Scientist: The target is a bacterial transcription activator effector binding protein, with this sequence: MSSDHPVRLEIATQRGIAAVRAQLPIAAVPVHFAEYLDQVYAAARRGAVRVDGQNIFVYRGGSGPERTTDVEFGVGVAAPFAPIGPVQYAPLPVGEVAGTTHWGDYAELGRAHAAVIEWCRAQGRELTGVRWEVYGHWSDDPAQRRTDVYHLLRR

The starting nanobody, numbered sequentially along its chain, is: QVQLVETGGGLVQAGGSLRLSCAASGNIDSSYAMGWFRQAPGKQRELVAAITSDGSTGYADSVKGRFTISRDNTKGSVYLQMNSLKPEDTAVYYCAASRPGRGSSDSQYWGRGTQVTVSS

Backbone model:
């Protein structure tokens, strides 16, 4: 059974990430993200930035798995910082979001995004095309893996 | 403990075709995302094509319409069909496999690479 994805409206408030930016097809994220994210953690291990350990990937532009999109591969931070080579501070979007929580295998995250998109269409709510994923702790049991999905809405 | 081995590289004339294969030793199953990367001399390694565990594909802009990634889950293999090859496609091509959603390099595997050379 596919995960049930009840959609909720929330207000996203100011947060930030230490991130590396890349352009790639969405379908490439699972095979490619580690190369970018490891740069953020390397900076943290050197003490150049303090991260909270929560992985957050932000997507701008492009939809569908074959489309090239701008991605920020990031980890949460409490405050802005000066760039450390490719690692830059990036604010998360603020404003009204539609979101859902995915419990399960990360391979099924596309279904969570689709649920949000379909719900917004049915409600007459327009999407901006900016969306992000907030990863919980890894578990060998898929039922214990939590990923929160957010889509920024137009006003 | 997974090893990835690329085959099918070689020398080909511009306009020609090659098919790369990547065989996995160990228990790579359909849950792994797989992809092809390439590195030309003096350049950074770049993505060529990726295929997710559910079969969705993505391509670098420079290869769209010419290259096709596919996978055979019964063999744990991934393939790259390269058509209409150009001299700028000359590179070492690497296969990679990763579990979706992992941020650690210890959940990602790379092959040793295979040389593709396209003569004009």
């Amino acid at each position: 059974m596919s995960s049930d994805h009840p959609v909720r409206l929330e207000i996203a408030t100011q947060r930030g990430i230490a991130a590396v930016r890349a352009q790639l097809p969405i379908a490439a994220v699972p095979v490619h993200f580690a190369e970018y994210l490891d740069q953020v953690y390397a900076a943290a291990r050197r003490g150049a930035v303090r991260v909270d350990g929560q992985n957050i990937f932000v997507y701008r532009g492009g939809s569908g798995p074959e489309r090239t999109t701008d991605v920020e591969f990031g980890v949460g931070v409490a405050a802005p910082f000066a760039p450390i080579g490719p690692v830059q501070y990036a604010p998360l979007p603020v404003g009204e979001v539609a979101g859902t929580t995915h419990w399960g295998d990360y391979a099924e995250l596309g279904r969570a995004h689709a649920a949000v998109i379909e719900w917004c269409r049915a409600q007459g709510r327009e999407l901006t095309g900016v969306r992000w994923e907030v990863y919980g702790h890894w578990s060998d049991d898929p039922a214990q893996r939590r990923t929160d999905v957010y889509h920024l809405l137009r006003r | 403990q997974v090893q990835l081995v690329e085959t099918g590289g070689g020398l080909v004339q511009a306009g020609g075709s090659l098919r790369l294969s990547c065989a996995a030793s160990g228990n790579i199953d359909s849950s792994y995302a797989m992809g092809w990367f390439r590195q030309a001399p003096g350049k950074q390694r770049e993505l060529v094509a990726a295929i997710t565990s559910d079969g969705s594909t993505g391509y670098a802009d420079s290869v769209k319409g010419r290259f096709t990634i596919s996978r055979d889950n019964t063999k744990g293999s991934v393939y790259l069909q390269m058509n209409s090859l150009k001299p700028e496609d000359t590179a070492v091509y690497y296969c990679a496999a990763s579990r979706p959603g992992r941020g650690s390099s210890d959940s990602q595997y790379w092959g040793r690479g295979t040389q593709v050379t396209v003569s004009s």

Colleague: All the structures and binding effects here are computed, and none is measured.

Scientist: What does P100F+Q108R do?

Colleague: The predicted effect is positive, so this variant becomes the parent. In CDR3, proline 100 touches target P30, whereas phenylalanine also reaches V29, F33, F57 and Y106, a hydrophobic patch that plausibly suits an aromatic ring. Position 108 trades a hydrogen bond to target V31's backbone for contact with A34. Neither mutation can be credited alone.

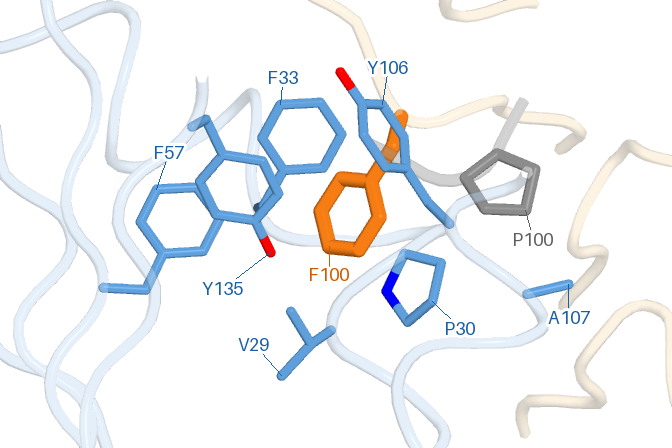
P100F amid target V29, P30, F33, F57 and Y106, with the old side chain gray, the new one orange and target residues blue. The close-ups each come from a single predicted structure, whose polar contacts are dashed; the description keeps to bonds found in a majority of the models.

Scientist: And G101Q, next along the loop?

Colleague: The prediction is essentially unchanged, and the parent stays. Glycine grazes target F33, N55, Y106 and W138, while glutamine rests against W138. Binder R102 gains contact with target N55 and a hydrogen bond to target G53's backbone, and binder S105 bonds to target D38, without evident net benefit.

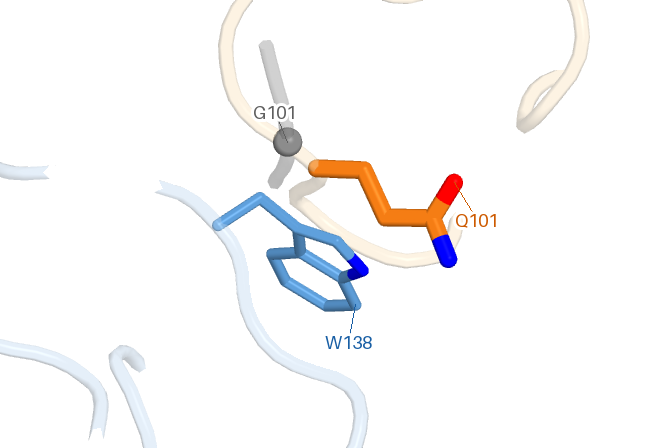
G101Q with target W138.

Scientist: What about S98H?

Colleague: It is computed to be strongly unfavorable, with no reliable bound arrangement. The parent's CDR3 serine hydrogen-bonds to target P30's backbone and lies against V31. A histidine ring is probably too bulky that close to the target's helix.

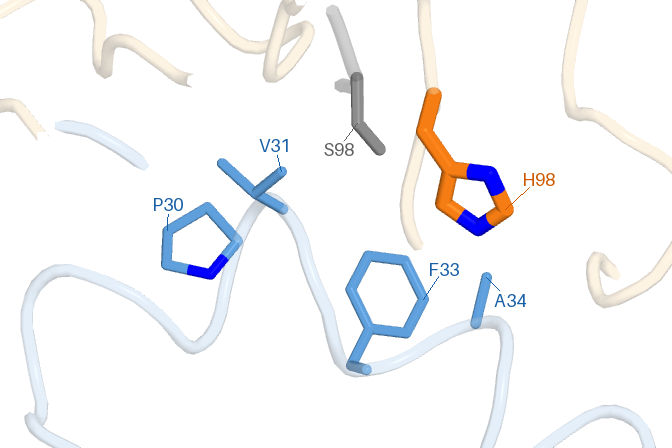
S98H with target P30, V31, F33 and A34.

Scientist: How does S98R+S104G fare?

Colleague: The predicted effect is strongly negative, and the binder's placement becomes uncertain. Both CDR3 serines make hydrogen bonds in the parent, 98 to target P30 and 104 to target D38. Arginine may crowd the first site, and glycine lacks a hydroxyl for the second.

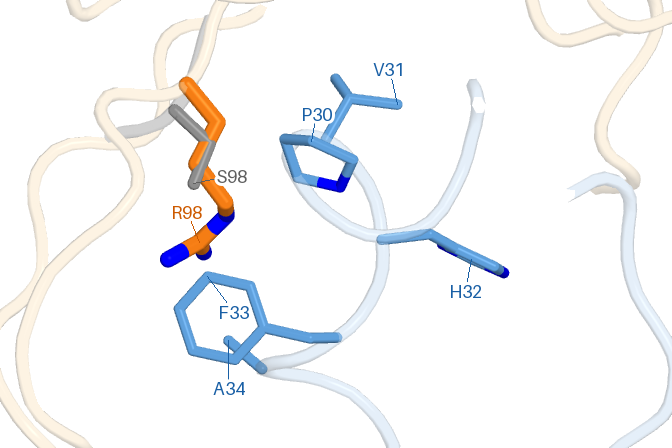
S98R with target P30, V31, H32, F33 and A34.

Scientist: Suppose we combine M34L+G101Q?

Colleague: The computed effect is neutral, so neither is kept. In CDR1, methionine and leucine alike only brush target V31. Glutamine 101 again settles against target W138, while binder F100 loses contact with target V29.

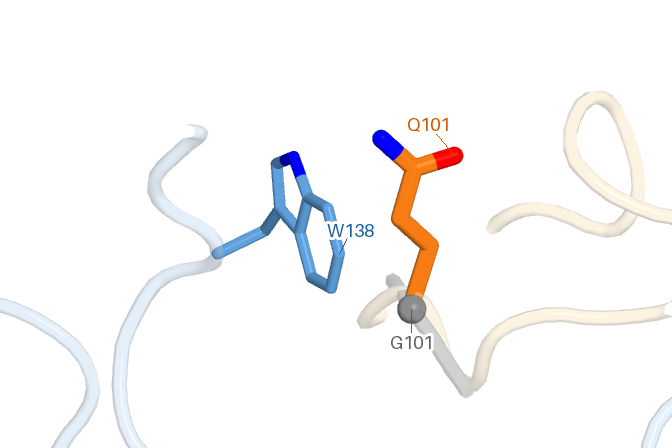
G101Q beside target W138.

Scientist: What happens with D54Y+S98V+R108L?

Colleague: That is computed to be highly unfavorable, leaving no trustworthy complex. Binder D54, in CDR2, has no stable target contact to lose. Valine removes the hydroxyl at 98, and leucine replaces the arginine lying against target A34. Losing serine 98 is a plausible cause, though it is not isolated here.

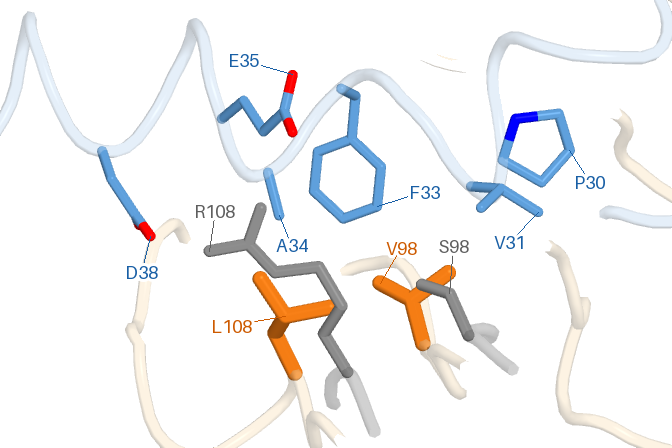
R108L and S98V with target P30, V31, A34, E35 and D38.

Scientist: And A33T+M34I+S98E?

Colleague: The predicted effect is sharply negative, with no dependable binding geometry. Binder A33, in CDR1, sits against target P30 and V31, and binder M34 skims V31. Branched replacements might fit poorly, or glutamate 98 might bury a charge where serine makes its hydrogen bond.

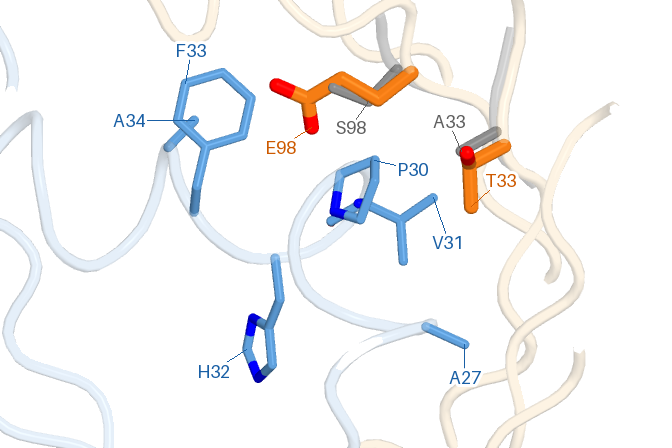
S98E and A33T with target A27, P30, V31 and F33.

Scientist: What does M34L do alone?

Colleague: It makes no appreciable predicted difference, and the parent stands. Either hydrophobic side chain makes only glancing contact with target V31, consistent with this position usually facing the nanobody's core.

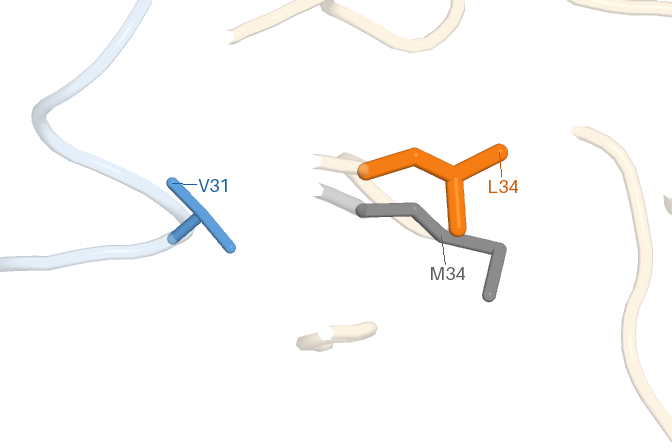
M34L with target V31.

Scientist: How about G58N+A96G+R102E?

Colleague: The combination is computed to be very unfavorable, and its position on the target is unresolved. In the parent, CDR2's G58 grazes target P25 and A27, CDR3's A96 grazes target V31, and R102 lies against target W138. Arginine can pair well with an aromatic face, which glutamate would probably do poorly, but the other mutations may contribute.

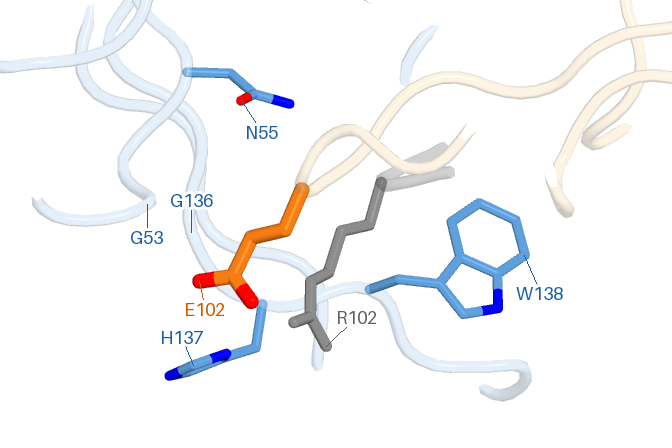
R102E with target G53, N55, H137 and W138.

Scientist: What comes of G58A+S104R?

Colleague: A large negative effect is predicted, with no convincing docked structure. Alanine adds a methyl near target P25 and A27, where room may be scarce. Arginine replaces the serine bonded to target D38, and although it could in principle pair with that acid, any such benefit fails to carry the variant.

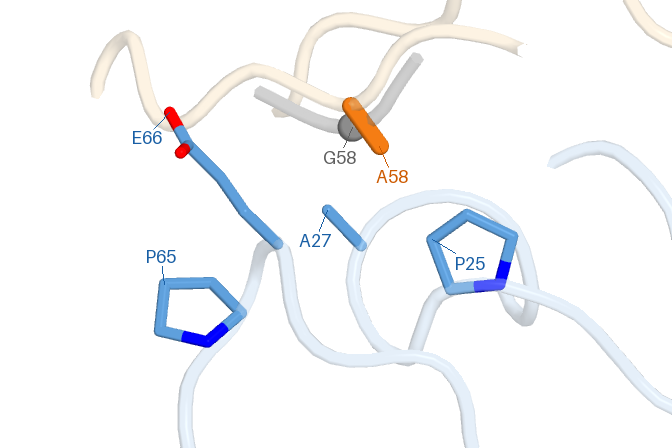
G58A with target P25, A27, P65 and E66.

Scientist: And M34L+R99I+D106E?

Colleague: This is computed to be favorable and becomes the new parent. At CDR3 position 99, isoleucine keeps arginine's contact with target W138 but removes a positive charge near target R145, which may relieve repulsion. Leucine 34 still just brushes target V31, and neither acid at binder position 106 makes steady contact. With M34L neutral alone, R99I is the likeliest contributor, though it is not isolated.

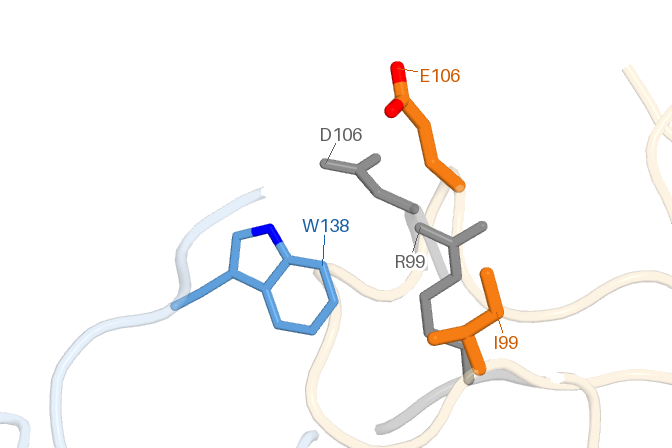
R99I and D106E with target W138.

Scientist: What about S104G by itself?

Colleague: The predicted effect is negative, so serine stays. In this parent it only skims target D38, as does glycine, so the contacts don't explain the loss. Glycine may make CDR3 too flexible.

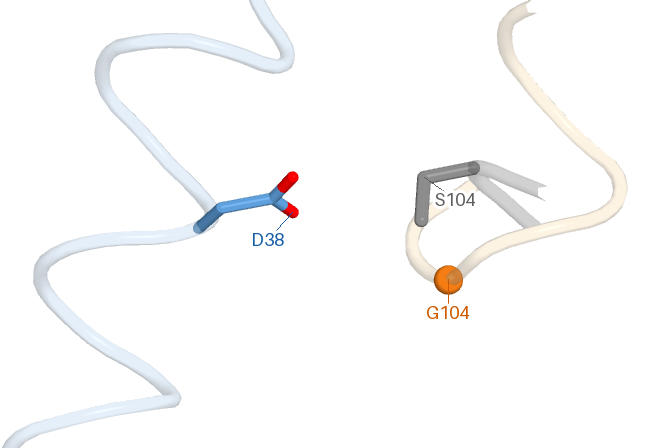
S104G with target D38.

Scientist: How does S53D+S98E turn out?

Colleague: It is computed to be deeply unfavorable, without a credible bound structure. Aspartate puts a charge in CDR2 where serine grazes target A107. Glutamate again displaces the serine that bonds to target P30's backbone, and its carboxylate cannot ordinarily donate a hydrogen bond.

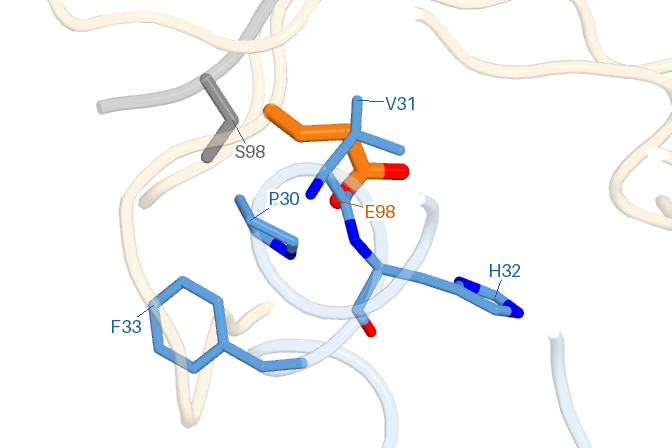
S98E, laid onto the parent's pose, with target P30, V31, H32 and F33.

Scientist: And L34I+R102T?

Colleague: The predicted effect is strongly negative, and the interface cannot be placed reliably. Binder L34 hardly meets target V31, but isoleucine's branching could disturb the nanobody's core. Threonine may also be too short to replace arginine against target W138.

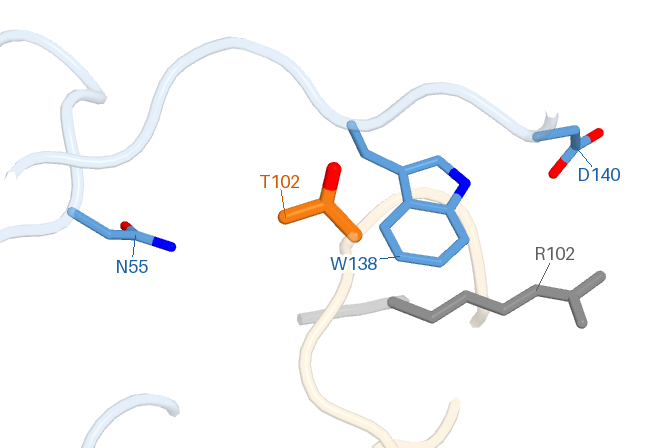
R102T, laid onto the parent's pose, with target N55, W138 and D140.

Scientist: What does G101Q do in the current parent?

Colleague: Here the predicted effect is positive, and the mutation is carried forward. Where glycine grazes target F33, Y106 and W138, glutamine hydrogen-bonds to N55 and nestles against F57, Y106 and Y135. It was neutral earlier, even alongside M34L, so R99I, D106E or both may let the loop direct it into this site.

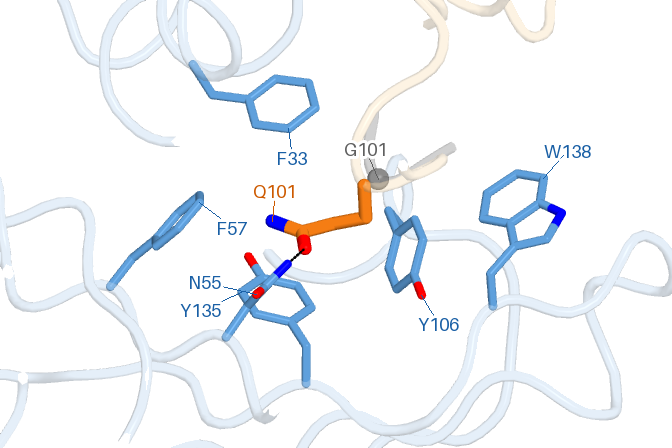
G101Q with target N55, F57, Y106, Y135 and W138.

Scientist: What about A50Q+T57G+A96R?

Colleague: Together they are computed to be severely unfavorable, with no well-defined complex. In CDR2, A50 lies against target A28, and T57 skims target A27, P65 and E66. Binder A96 is close to target V31. Long polar replacements for the alanines may crowd the helix, while glycine could loosen CDR2.

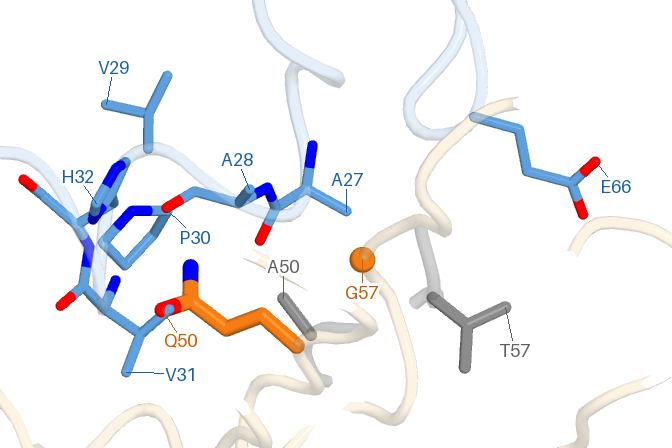
A50Q and T57G, laid onto the parent's pose, with target A27, A28, V31 and E66.

Scientist: And D54L+I99V?

Colleague: The predicted effect is heavily negative, and the binding mode becomes uncertain. Binder D54 only brushes target A107, and valine shortens the side chain resting on target W138. Those contacts hardly explain so large a loss, though the aspartate might help shape CDR2.

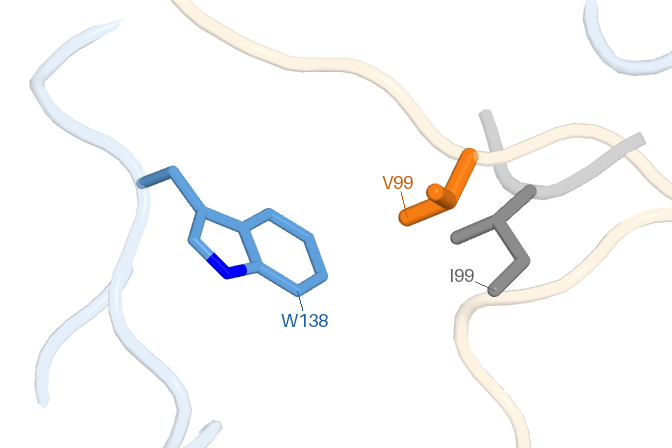
I99V with target W138.

Scientist: Which design comes out best overall?

Colleague: The one carrying M34L+R99I+P100F+G101Q+D106E+Q108R. Its predicted binding is far better than the starting nanobody's, and its interface is modelled with confidence. Its sequence is: QVQLVETGGGLVQAGGSLRLSCAASGNIDSSYALGWFRQAPGKQRELVAAITSDGSTGYADSVKGRFTISRDNTKGSVYLQMNSLKPEDTAVYYCAASIFQRGSSESRYWGRGTQVTVSS

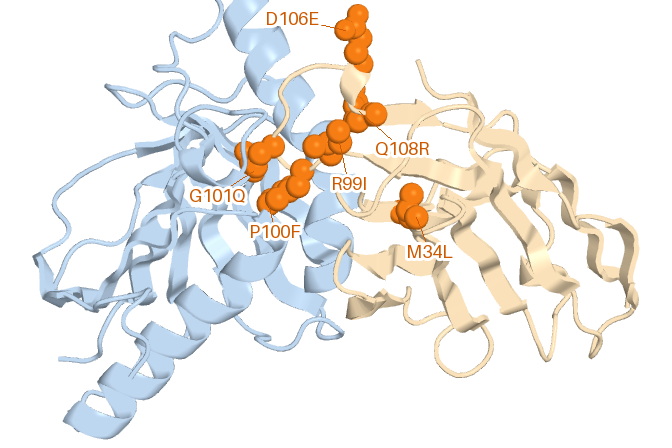
The final complex, with the target pale blue, the binder pale orange and side chains that differ from the start as orange spheres.

Scientist: So what does this target want from a binder?

Colleague: The predictions favor a close fit around target residues 27 to 32. Small binder residues A33, A50, T52 and S98 meet that stretch, with S98 hydrogen-bonding to P30's backbone. Framework F37 covers target V31 and H32, framework L47 meets target P25 and A28, and binder S56 touches target P65.

In CDR3, they favor an aromatic ring at 100 for the target's hydrophobic patch around F33, F57, Y106 and Y135. Glutamine at 101 supplies an amide for target N55, given suitable surrounding residues. Binder I99 and R102 lie against target W138, and binder R108 touches target A34 and, in the final model, forms a salt bridge with D38.

The predictions argue most consistently against replacing binder S98, and also against glycine at 104. More tentatively, since these mutations come in combinations, avoid positive charge at 99, enlarging 50, 58 or 96, isoleucine at 34, and replacing D54 or R102.